Interviewer: What is the target, and what does the binder look like at the start?

Designer: The target is the C-terminal winged helix domain of RuvB, a bacterial motor protein that helps move the crossover points of recombining DNA. The binder is a small three-helix protein.

Interviewer: Here are the two sequences, each numbered from its first residue.
Target: MITQDIAGAALAVYEVDSRGLDRLDRAVLEALLKLFGGGPVGLSTLAVAVGEERETVEEVAEPFLVREGLLARTPRGRVATPAAWAHLGLTPPRPGTSGNGQGDLFGA
Starting binder: SPIPGETLAEAEARGVRIAELGEEVIANPKNYSMKELKRVLKELIDIYIELRRMGSKDHALLDRLLRDIQALARVVDAADQ

Predicted structure:
């Protein structure tokens, strides 16, 4: 049995998952997958979703997620990779069941 | 954000009101500032997540909220270009 103070401090310092995602990283990825079906979605929308400034998402979380192969930038916005779905143990939605197909097909 | 002491039924009623607000701004985006659009988007996201966490069985409301989130996100993202 470890003491609350020691265990709590260790978990707070190393509160990352098996691929090194901290709370912000996981929040961005979860928003992308659970709210936006893996994208594409814009930086401002992701920032709103996780309650952070655009700069924090763009400069802190996004570079790590891109480097780890979990998120890609595309001309239409940010999209999740197959590895992202696998990491969260989620199944990608079937085409046409997650949102408006016209908007998804013709994004910027 | 969760409201302390809110029941599931109260949260679902609040979810309906937030969905109505979302649909108003989606239909009339030019009447609202970008800051207002983003605030409503956050309210939609927050109530959707809360209802999912509380185990809501109102699937029609959950689907409505998710559609509204995605529609308003497209409005916000388009203005951000």
């Amino acid at each position: 049995m470890i003491t609350q103070d020691i265990a709590g401090a260790a978990l707070a310092v190393y509160e990352v998952d098996s691929r090194g995602l901290d709370r912000l990283d996981r929040a961005v990825l979860e928003a992308l997958l659970k709210l936006f079906g893996g994208g594409p979605v814009g930086l401002s929308t992701l920032a709103v979703a996780v309650g952070e400034e655009r700069e924090t998402v763009e400069e802190v979380a996004e570079p790590f997620l891109v480097r780890e192969g979990l998120l890609a930038r595309t001309p239409r916005g940010r999209v999740a990779t197959p590895a992202a779905w696998a990491h969260l143990g989620l199944t990608p939605p079937r085409p046409g069941t997650s949102g408006n197909g016209q908007g998804d097909l013709f994004g910027a | 954000s969760p409201i302390p002491g809110e029941t599931l039924a109260e949260a679902e009623a609040r979810g309906v009101r937030i969905a109505e607000l979302g649909e108003e701004v989606i239909a009339n985006p030019k009447n609202y500032s970008m800051k207002e659009l983003k605030r409503v988007l956050k309210e939609l996201i927050d109530i959707y997540i809360e209802l999912r966490r509380m185990g809501s069985k109102d699937h029609a409301l959950l689907d409505r909220l998710l559609r509204d989130i995605q529609a308003l996100a497209r409005v916000v993202d388009a203005a951000d270009q």
Where on the target does the binder sit?

Designer: On a patch made of two helical stretches and the loop between them. Leu35 and Phe36 of the target form one greasy part, and Thr45, Val48 and Ala49 form another. Gly42 lies in the loop, with Ser44 just after it and the positively charged Arg54 farther along.

The binder uses two helices. On helix 2, Lys38 and Leu41 lie against target Val48, Leu41 also meets target Thr45, Ile45 covers target Leu35 and Ala49, and Tyr48 covers target Leu35. On helix 3, Leu66 meets target Leu35 and Ile69 meets target Phe36. Gln70, Ala73, Asp77 and Asp80 add hydrogen bonds, and Asp80 also pairs with the charge on target Arg54.

Interviewer: How is each change judged?

Designer: A computational model scores the predicted interfaces, and every binding change we discuss comes from it; the structures are computed too, and nothing is measured. Each step is compared with the best design so far.

Interviewer: Start with helix 3 of the binder: leucine in place of Ala73. What happens?

Designer: It scores far below the starting design, which stays the best so far. Ala73 is a small residue resting on target Phe36 and Thr45, with its backbone hydrogen-bonded to Thr45. The model can't place the leucine there with confidence. Probably the bigger side chain has too little room.

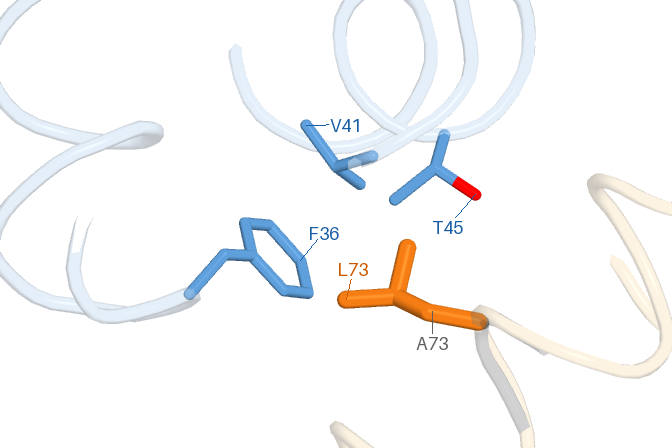
Leucine in place of Ala73, with the old side chain in gray, the new one in orange and target residues Phe36, Val41 and Thr45 in blue. Here and below, any dashes link polar atoms that lie close in one sampled model; a bond that most other predictions lack is treated as absent in the text.

Interviewer: Next, one helical turn earlier, phenylalanine in place of Gln70.

Designer: By the model, this version is far less likely to bind, so the starting design remains the reference. The side chain of Gln70 hydrogen-bonds to the backbone of target Leu35. Phenylalanine has no group that can make such a bond, which likely explains much of the loss, and its own position is uncertain.

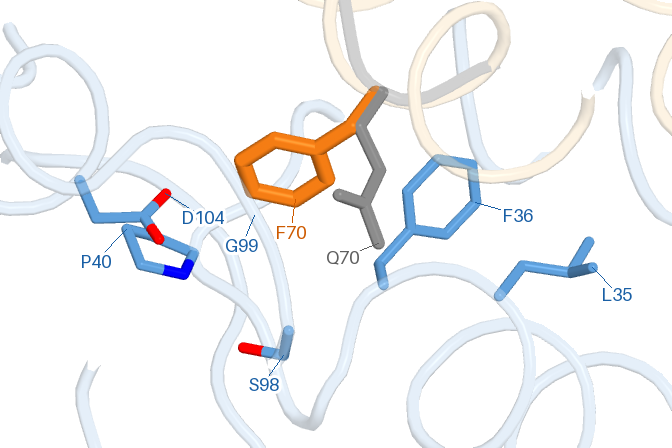
Phenylalanine in place of Gln70, near target residues Leu35, Phe36, Pro40, Ser98, Gly99 and Asp104.

Interviewer: Now helix 2, with arginine in place of Lys38.

Designer: That scores below the best design so far, though the drop is smaller than the previous two, and the swap is dropped. Lysine and arginine are both long and positively charged, and both lie against target Val48. The contacts therefore don't explain the difference.

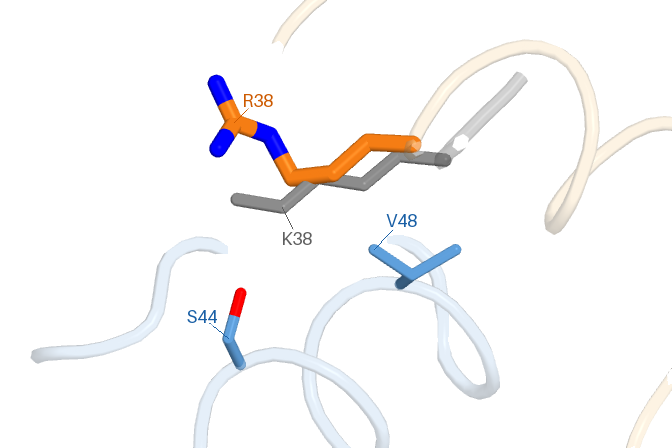
Arginine in place of Lys38, near target residues Ser44 and Val48.

Interviewer: The next step makes two swaps together: leucine in place of Lys38, and glutamate in place of Asp80 near the end of helix 3.

Designer: The pair scores far above the starting design and becomes the best design so far. Leu38 still covers target Val48, now with a greasy side chain against a greasy one, which plausibly helps. Glu80 keeps the hydrogen bond to target Ser44 and the charge pairing with target Arg54. Binder Lys42 also gains contact with Val48, while Asp77 no longer rests on target Gly42, though it still hydrogen-bonds there. Since the swaps arrive together, neither can claim the gain.

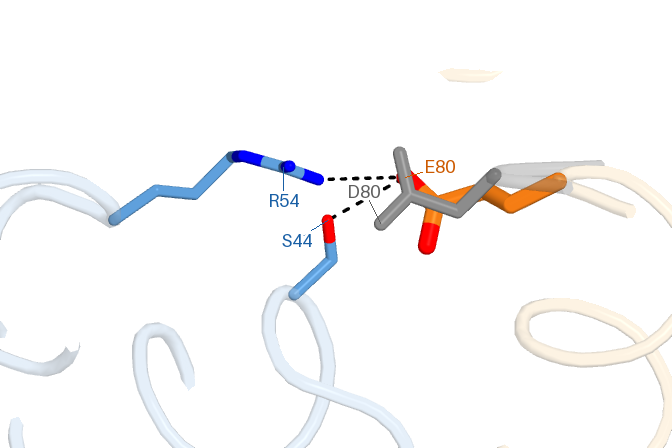
Glutamate in place of Asp80, near target residues Ser44 and Arg54.

Interviewer: Working from that design, take isoleucine in place of Leu66 and leucine in place of Gln70, both on helix 3.

Designer: Predicted binding falls far below the best design so far, and both swaps are discarded. Leu66 sits firmly on target Leu35, but Ile66 makes only slight contact with it. Leu70 gives up the hydrogen bond to the Leu35 backbone and leans on target Phe36 instead, while binder Ile69 and Ala73 lose their hold on Phe36. The missing hydrogen bond probably matters, but the pair doesn't show how the loss divides.

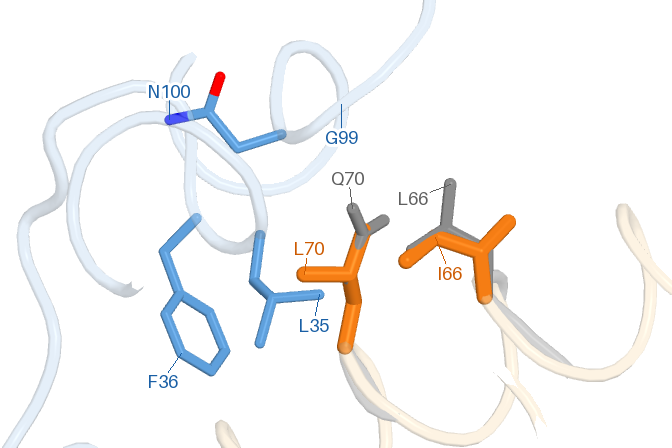
Leucine in place of Gln70 and isoleucine in place of Leu66, near target residues Leu35, Phe36, Gly99 and Asn100.

Interviewer: Back to position 73, this time with threonine in place of Ala73.

Designer: It too lands far below the best design so far, which is unchanged. Thr73 touches the same target residues as alanine did, Phe36 and Thr45, so the contacts alone don't reveal the problem. Threonine is bulkier than alanine, and a tight fit here is a reasonable guess.

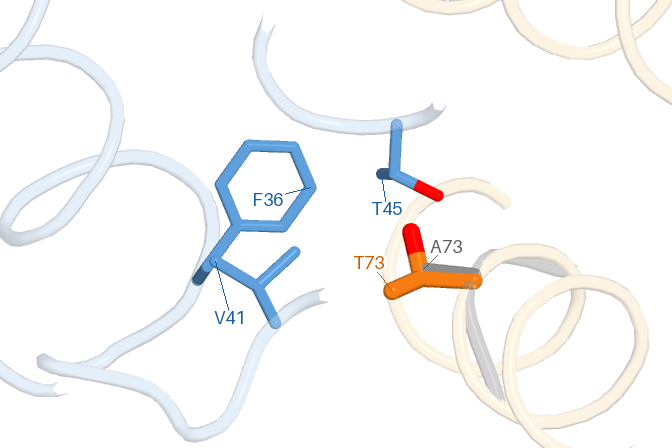
Threonine in place of Ala73, near target residues Phe36, Val41 and Thr45.

Interviewer: One turn further along helix 3, what about glutamate in place of Asp77?

Designer: The model makes it far less likely to bind, and Asp77 stays. The aspartate side chain hydrogen-bonds to the backbone of target Gly42, and the residue also bonds to target Thr45. Glutamate carries the same charge on a longer side chain, yet the model finds no dependable position for it. The extra length is the likely trouble.

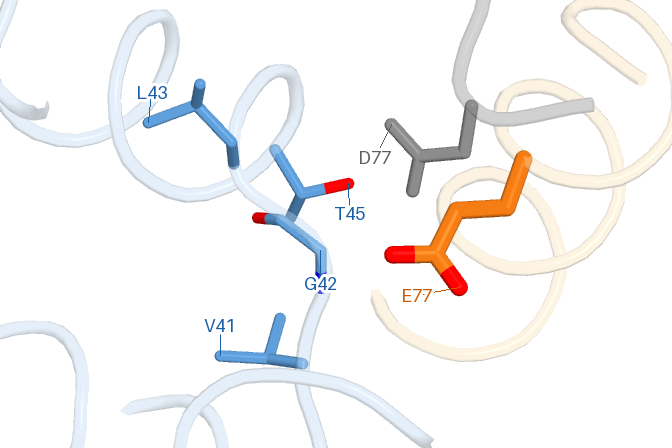
Glutamate in place of Asp77, near target residues Val41, Gly42, Leu43 and Thr45.

Interviewer: Another pair: isoleucine in place of Leu38 on helix 2, and histidine in place of Ala73 on helix 3.

Designer: Together they score far below the best design so far, so neither is kept. Ile38 has only a faint touch on target Val48, where Leu38 sits squarely. His73 still meets target Phe36 and Thr45 and adds Val41, and binder Ile49 reaches target Phe106. Extra contacts evidently don't rescue the score. Histidine's size may be a burden at position 73, but the two effects can't be separated.

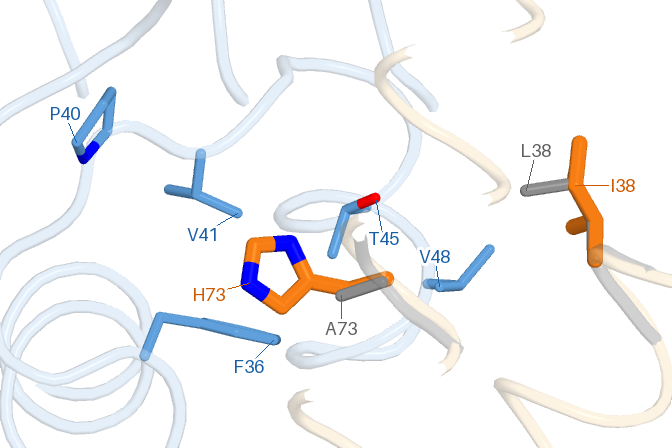
Histidine in place of Ala73 and isoleucine in place of Leu38, near target residues Phe36, Pro40, Val41, Thr45 and Val48.

Interviewer: And methionine in place of Gln70, along with leucine in place of Glu80?

Designer: Far below again; the best design so far holds. Gln70 loses its hydrogen bond to the target's Leu35 backbone, and Glu80 loses both its hydrogen bond to target Ser44 and its charge pairing with target Arg54. Neither new side chain settles in a reliable position. Two polar residues become greasy ones that can't replace those bonds, which probably accounts for the fall, in shares we can't assign.

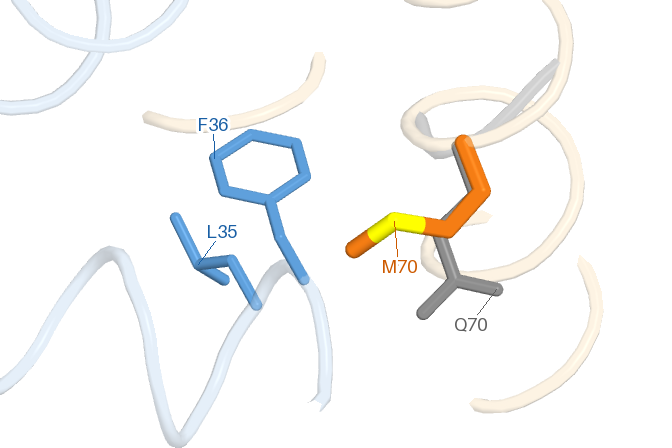
Methionine in place of Gln70, near target residues Leu35 and Phe36.

Interviewer: Then arginine in place of Leu66, with methionine in place of Asp77.

Designer: By the model, this pair is far less likely to bind than the best design so far, and it goes no further. Leu66 covers greasy target Leu35, a poor partner for arginine's charge. Met77 can't replace aspartate's hydrogen bonds to target Gly42 and Thr45. Both new side chains are placed without confidence, and either could be behind the loss.

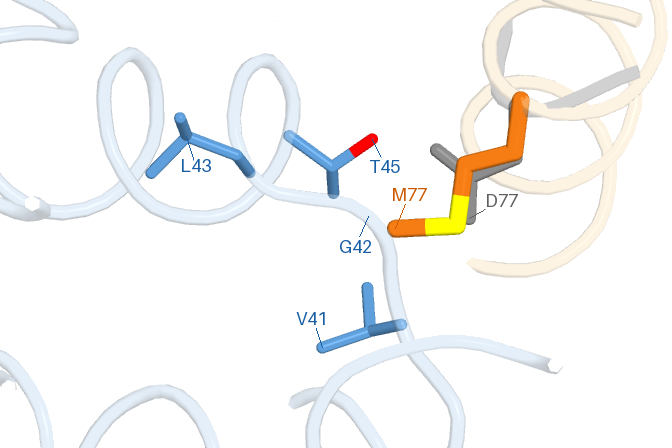
Methionine in place of Asp77, near target residues Val41, Gly42, Leu43 and Thr45.

Interviewer: Consider serine in place of Asp77, on its own.

Designer: It scores far below, and aspartate keeps its place. Serine is polar and can hydrogen-bond, but it is shorter than aspartate and has no charge. The model can't settle it against target Gly42 and Thr45. So polarity by itself seems not to be enough at this position.

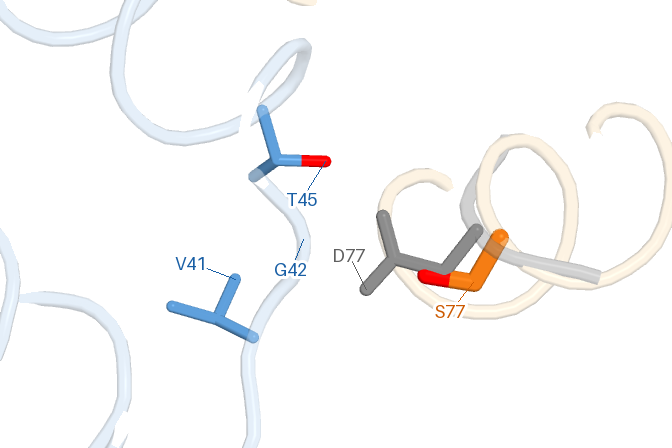
Serine in place of Asp77, near target residues Val41, Gly42 and Thr45.

Interviewer: On helix 2, glutamate in place of Lys42.

Designer: This one scores above the best design so far and takes over that role. Position 42 touches target Val48 before and after the swap. Elsewhere, binder Leu41 loses its contact with Val48, and Glu80 loses its charge pairing with target Arg54. Those changes don't explain a gain. What clearly differs is the charge, now negative instead of positive, but how that helps remains open.

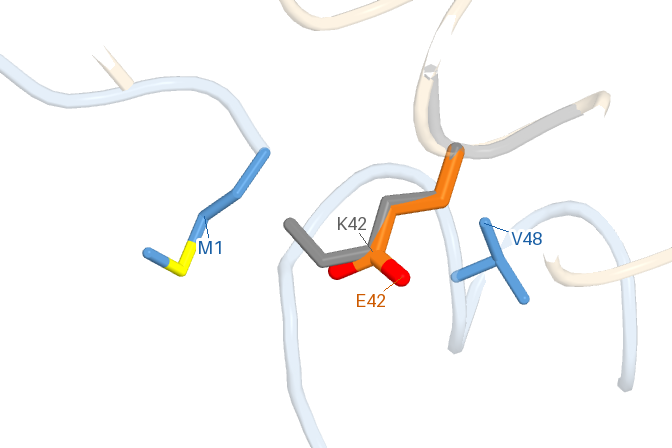
Glutamate in place of Lys42, near target residues Met1 and Val48.

Interviewer: With Glu42 in place, try valine in place of Gln70.

Designer: The prediction drops far below the best design so far, so Gln70 remains. Valine is small and greasy, it only grazes target Leu35, and it can't make glutamine's hydrogen bond to the backbone there. That missing bond is the likeliest reason.

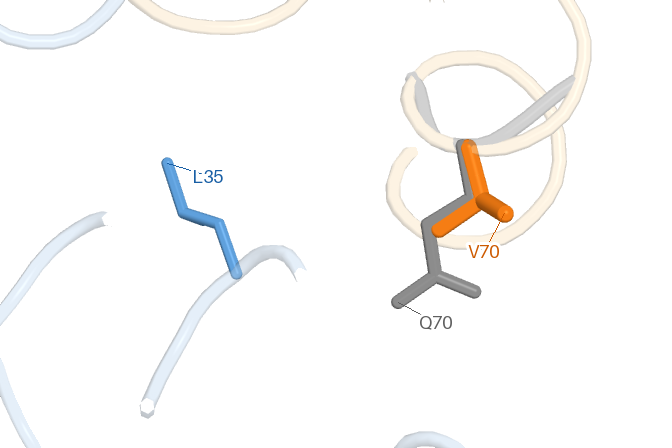
Valine in place of Gln70, near target residue Leu35.

Interviewer: Away to helix 1 now: histidine in place of Glu24.

Designer: It comes out far below, and the swap isn't carried forward. Neither Glu24 nor His24 has a lasting contact with the target, so the interface offers no explanation. The step does show that a residue away from the target can matter to the score.

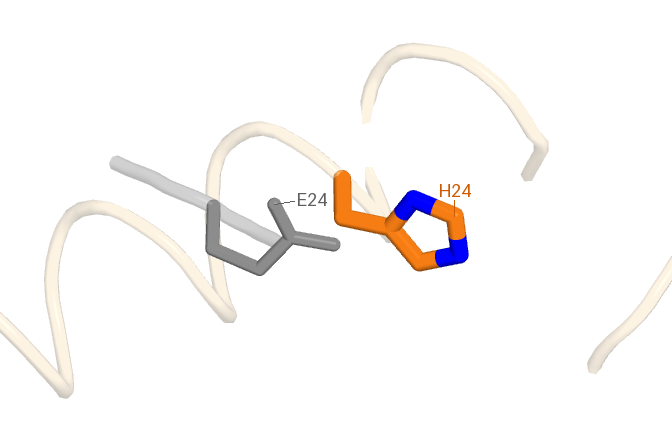
Histidine in place of Glu24, with no target residue close enough to be drawn.

Interviewer: Two swaps on helix 3: glutamate in place of Val75 and proline in place of Ala78.

Designer: The model puts the pair far below the best design so far, which stands. Neither position has a steady target contact, old or new, but the whole binder shifts. Asp77 loses its hydrogen bond to the backbone of target Gly42 and turns to target Ser44, while Leu38 loses contact with Ser44. Proline tends to disrupt helices, so it may be responsible, although Glu75 can't be ruled out.

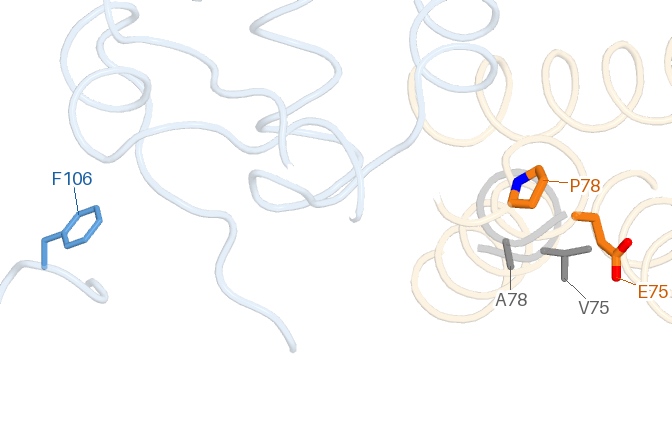
Glutamate in place of Val75 and proline in place of Ala78, near target residue Phe106.

Interviewer: What about proline in place of Ile69, together with glutamate in place of Asp77?

Designer: Much less likely to bind, by the model, and both are set aside. Ile69 loses its greasy contact with target Phe36, and Asp77 its hydrogen bonds to target Gly42 and Thr45. Neither replacement has a trustworthy position. Glutamate at 77 already scores far below when tried alone, so this step can't tell us how much the proline adds.

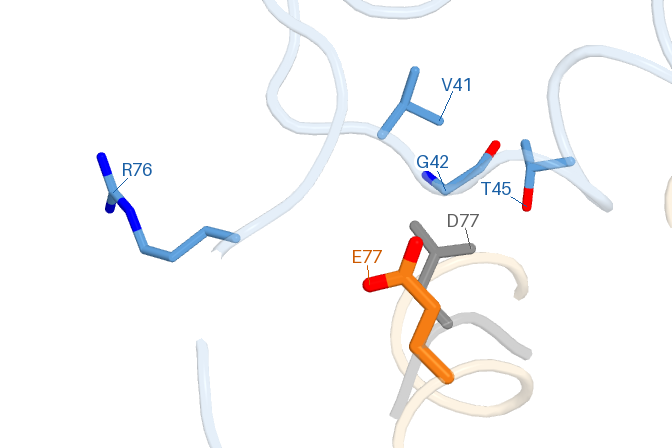
Glutamate in place of Asp77, near target residues Val41, Gly42, Thr45 and Arg76.

Interviewer: And lysine in place of Leu37, on helix 2?

Designer: It scores above the best design so far and replaces it. Neither Leu37 nor Lys37 has a steady contact with the target, so the contacts don't account for the gain. The swap trades a greasy side chain for a charged one, but why the model favors that is unclear.

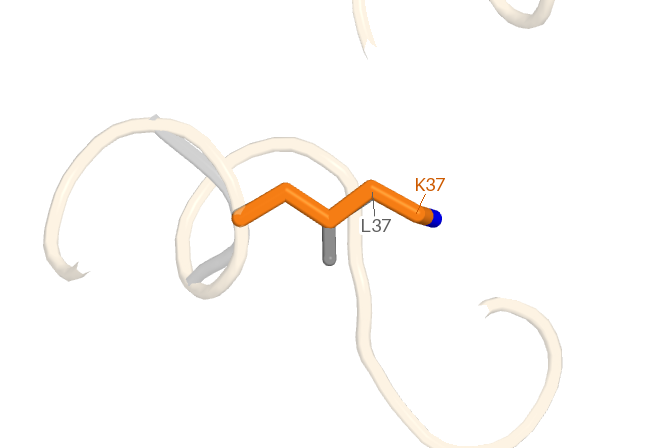
Lysine in place of Leu37, with no target residue close enough to be drawn.

Interviewer: Which design stands as the overall best?

Designer: That last one. It carries Lys37, Leu38, Glu42 and Glu80, and it scores far above the starting design.
Final binder: SPIPGETLAEAEARGVRIAELGEEVIANPKNYSMKEKLRVLEELIDIYIELRRMGSKDHALLDRLLRDIQALARVVDAAEQ

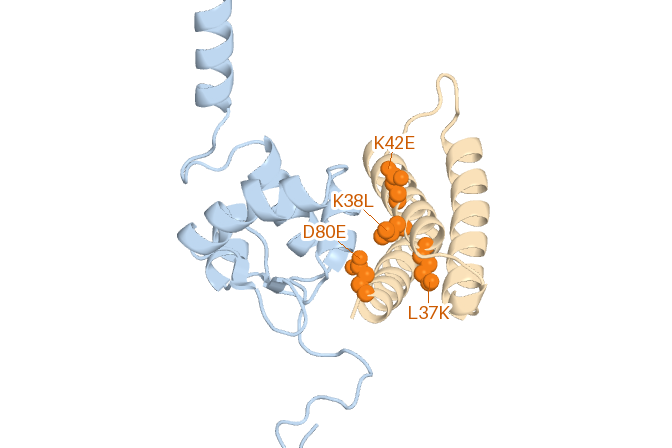
The whole final complex, with the target in pale blue, the binder in pale orange and the side chains that differ from the start as orange spheres.

Interviewer: So what does this target want from a binder?

Designer: The predictions favor greasy side chains over the target's greasy patches. On helix 2, Leu41, Ile45 and Tyr48 cover target Thr45, Leu35 and Ala49, though none of the three is ever varied. On helix 3, Leu66 covers target Leu35 and Ile69 covers target Phe36. Changes at 66 and 69 score far below, but always alongside another swap, so that evidence is weaker. Leucine at 38 looks good against target Val48, with the caution that it arrives together with Glu80.

Interviewer: And the polar positions?

Designer: Gln70 and Asp77 look the most demanding. Position 70 favors a side chain that can hydrogen-bond to the backbone of target Leu35; phenylalanine and valine fail to match it alone, and leucine and methionine do so in pairs. Position 77 favors aspartate itself: glutamate is longer, serine is shorter and uncharged, and each scores far below alone. At 80, an acid can bond to target Ser44, though its separate worth is untested. At 42, glutamate scores above lysine, for reasons the contacts don't show.

Interviewer: What should a designer avoid?

Designer: Bulk at 73, where alanine outscores leucine and threonine alone, and histidine in a pair. Greasy replacements at 70 are also disfavored. Be wary of proline within helix 3, although it is never tested by itself. And don't treat positions away from the target as free: the swap at 24 scores far below, while the one at 37 scores above.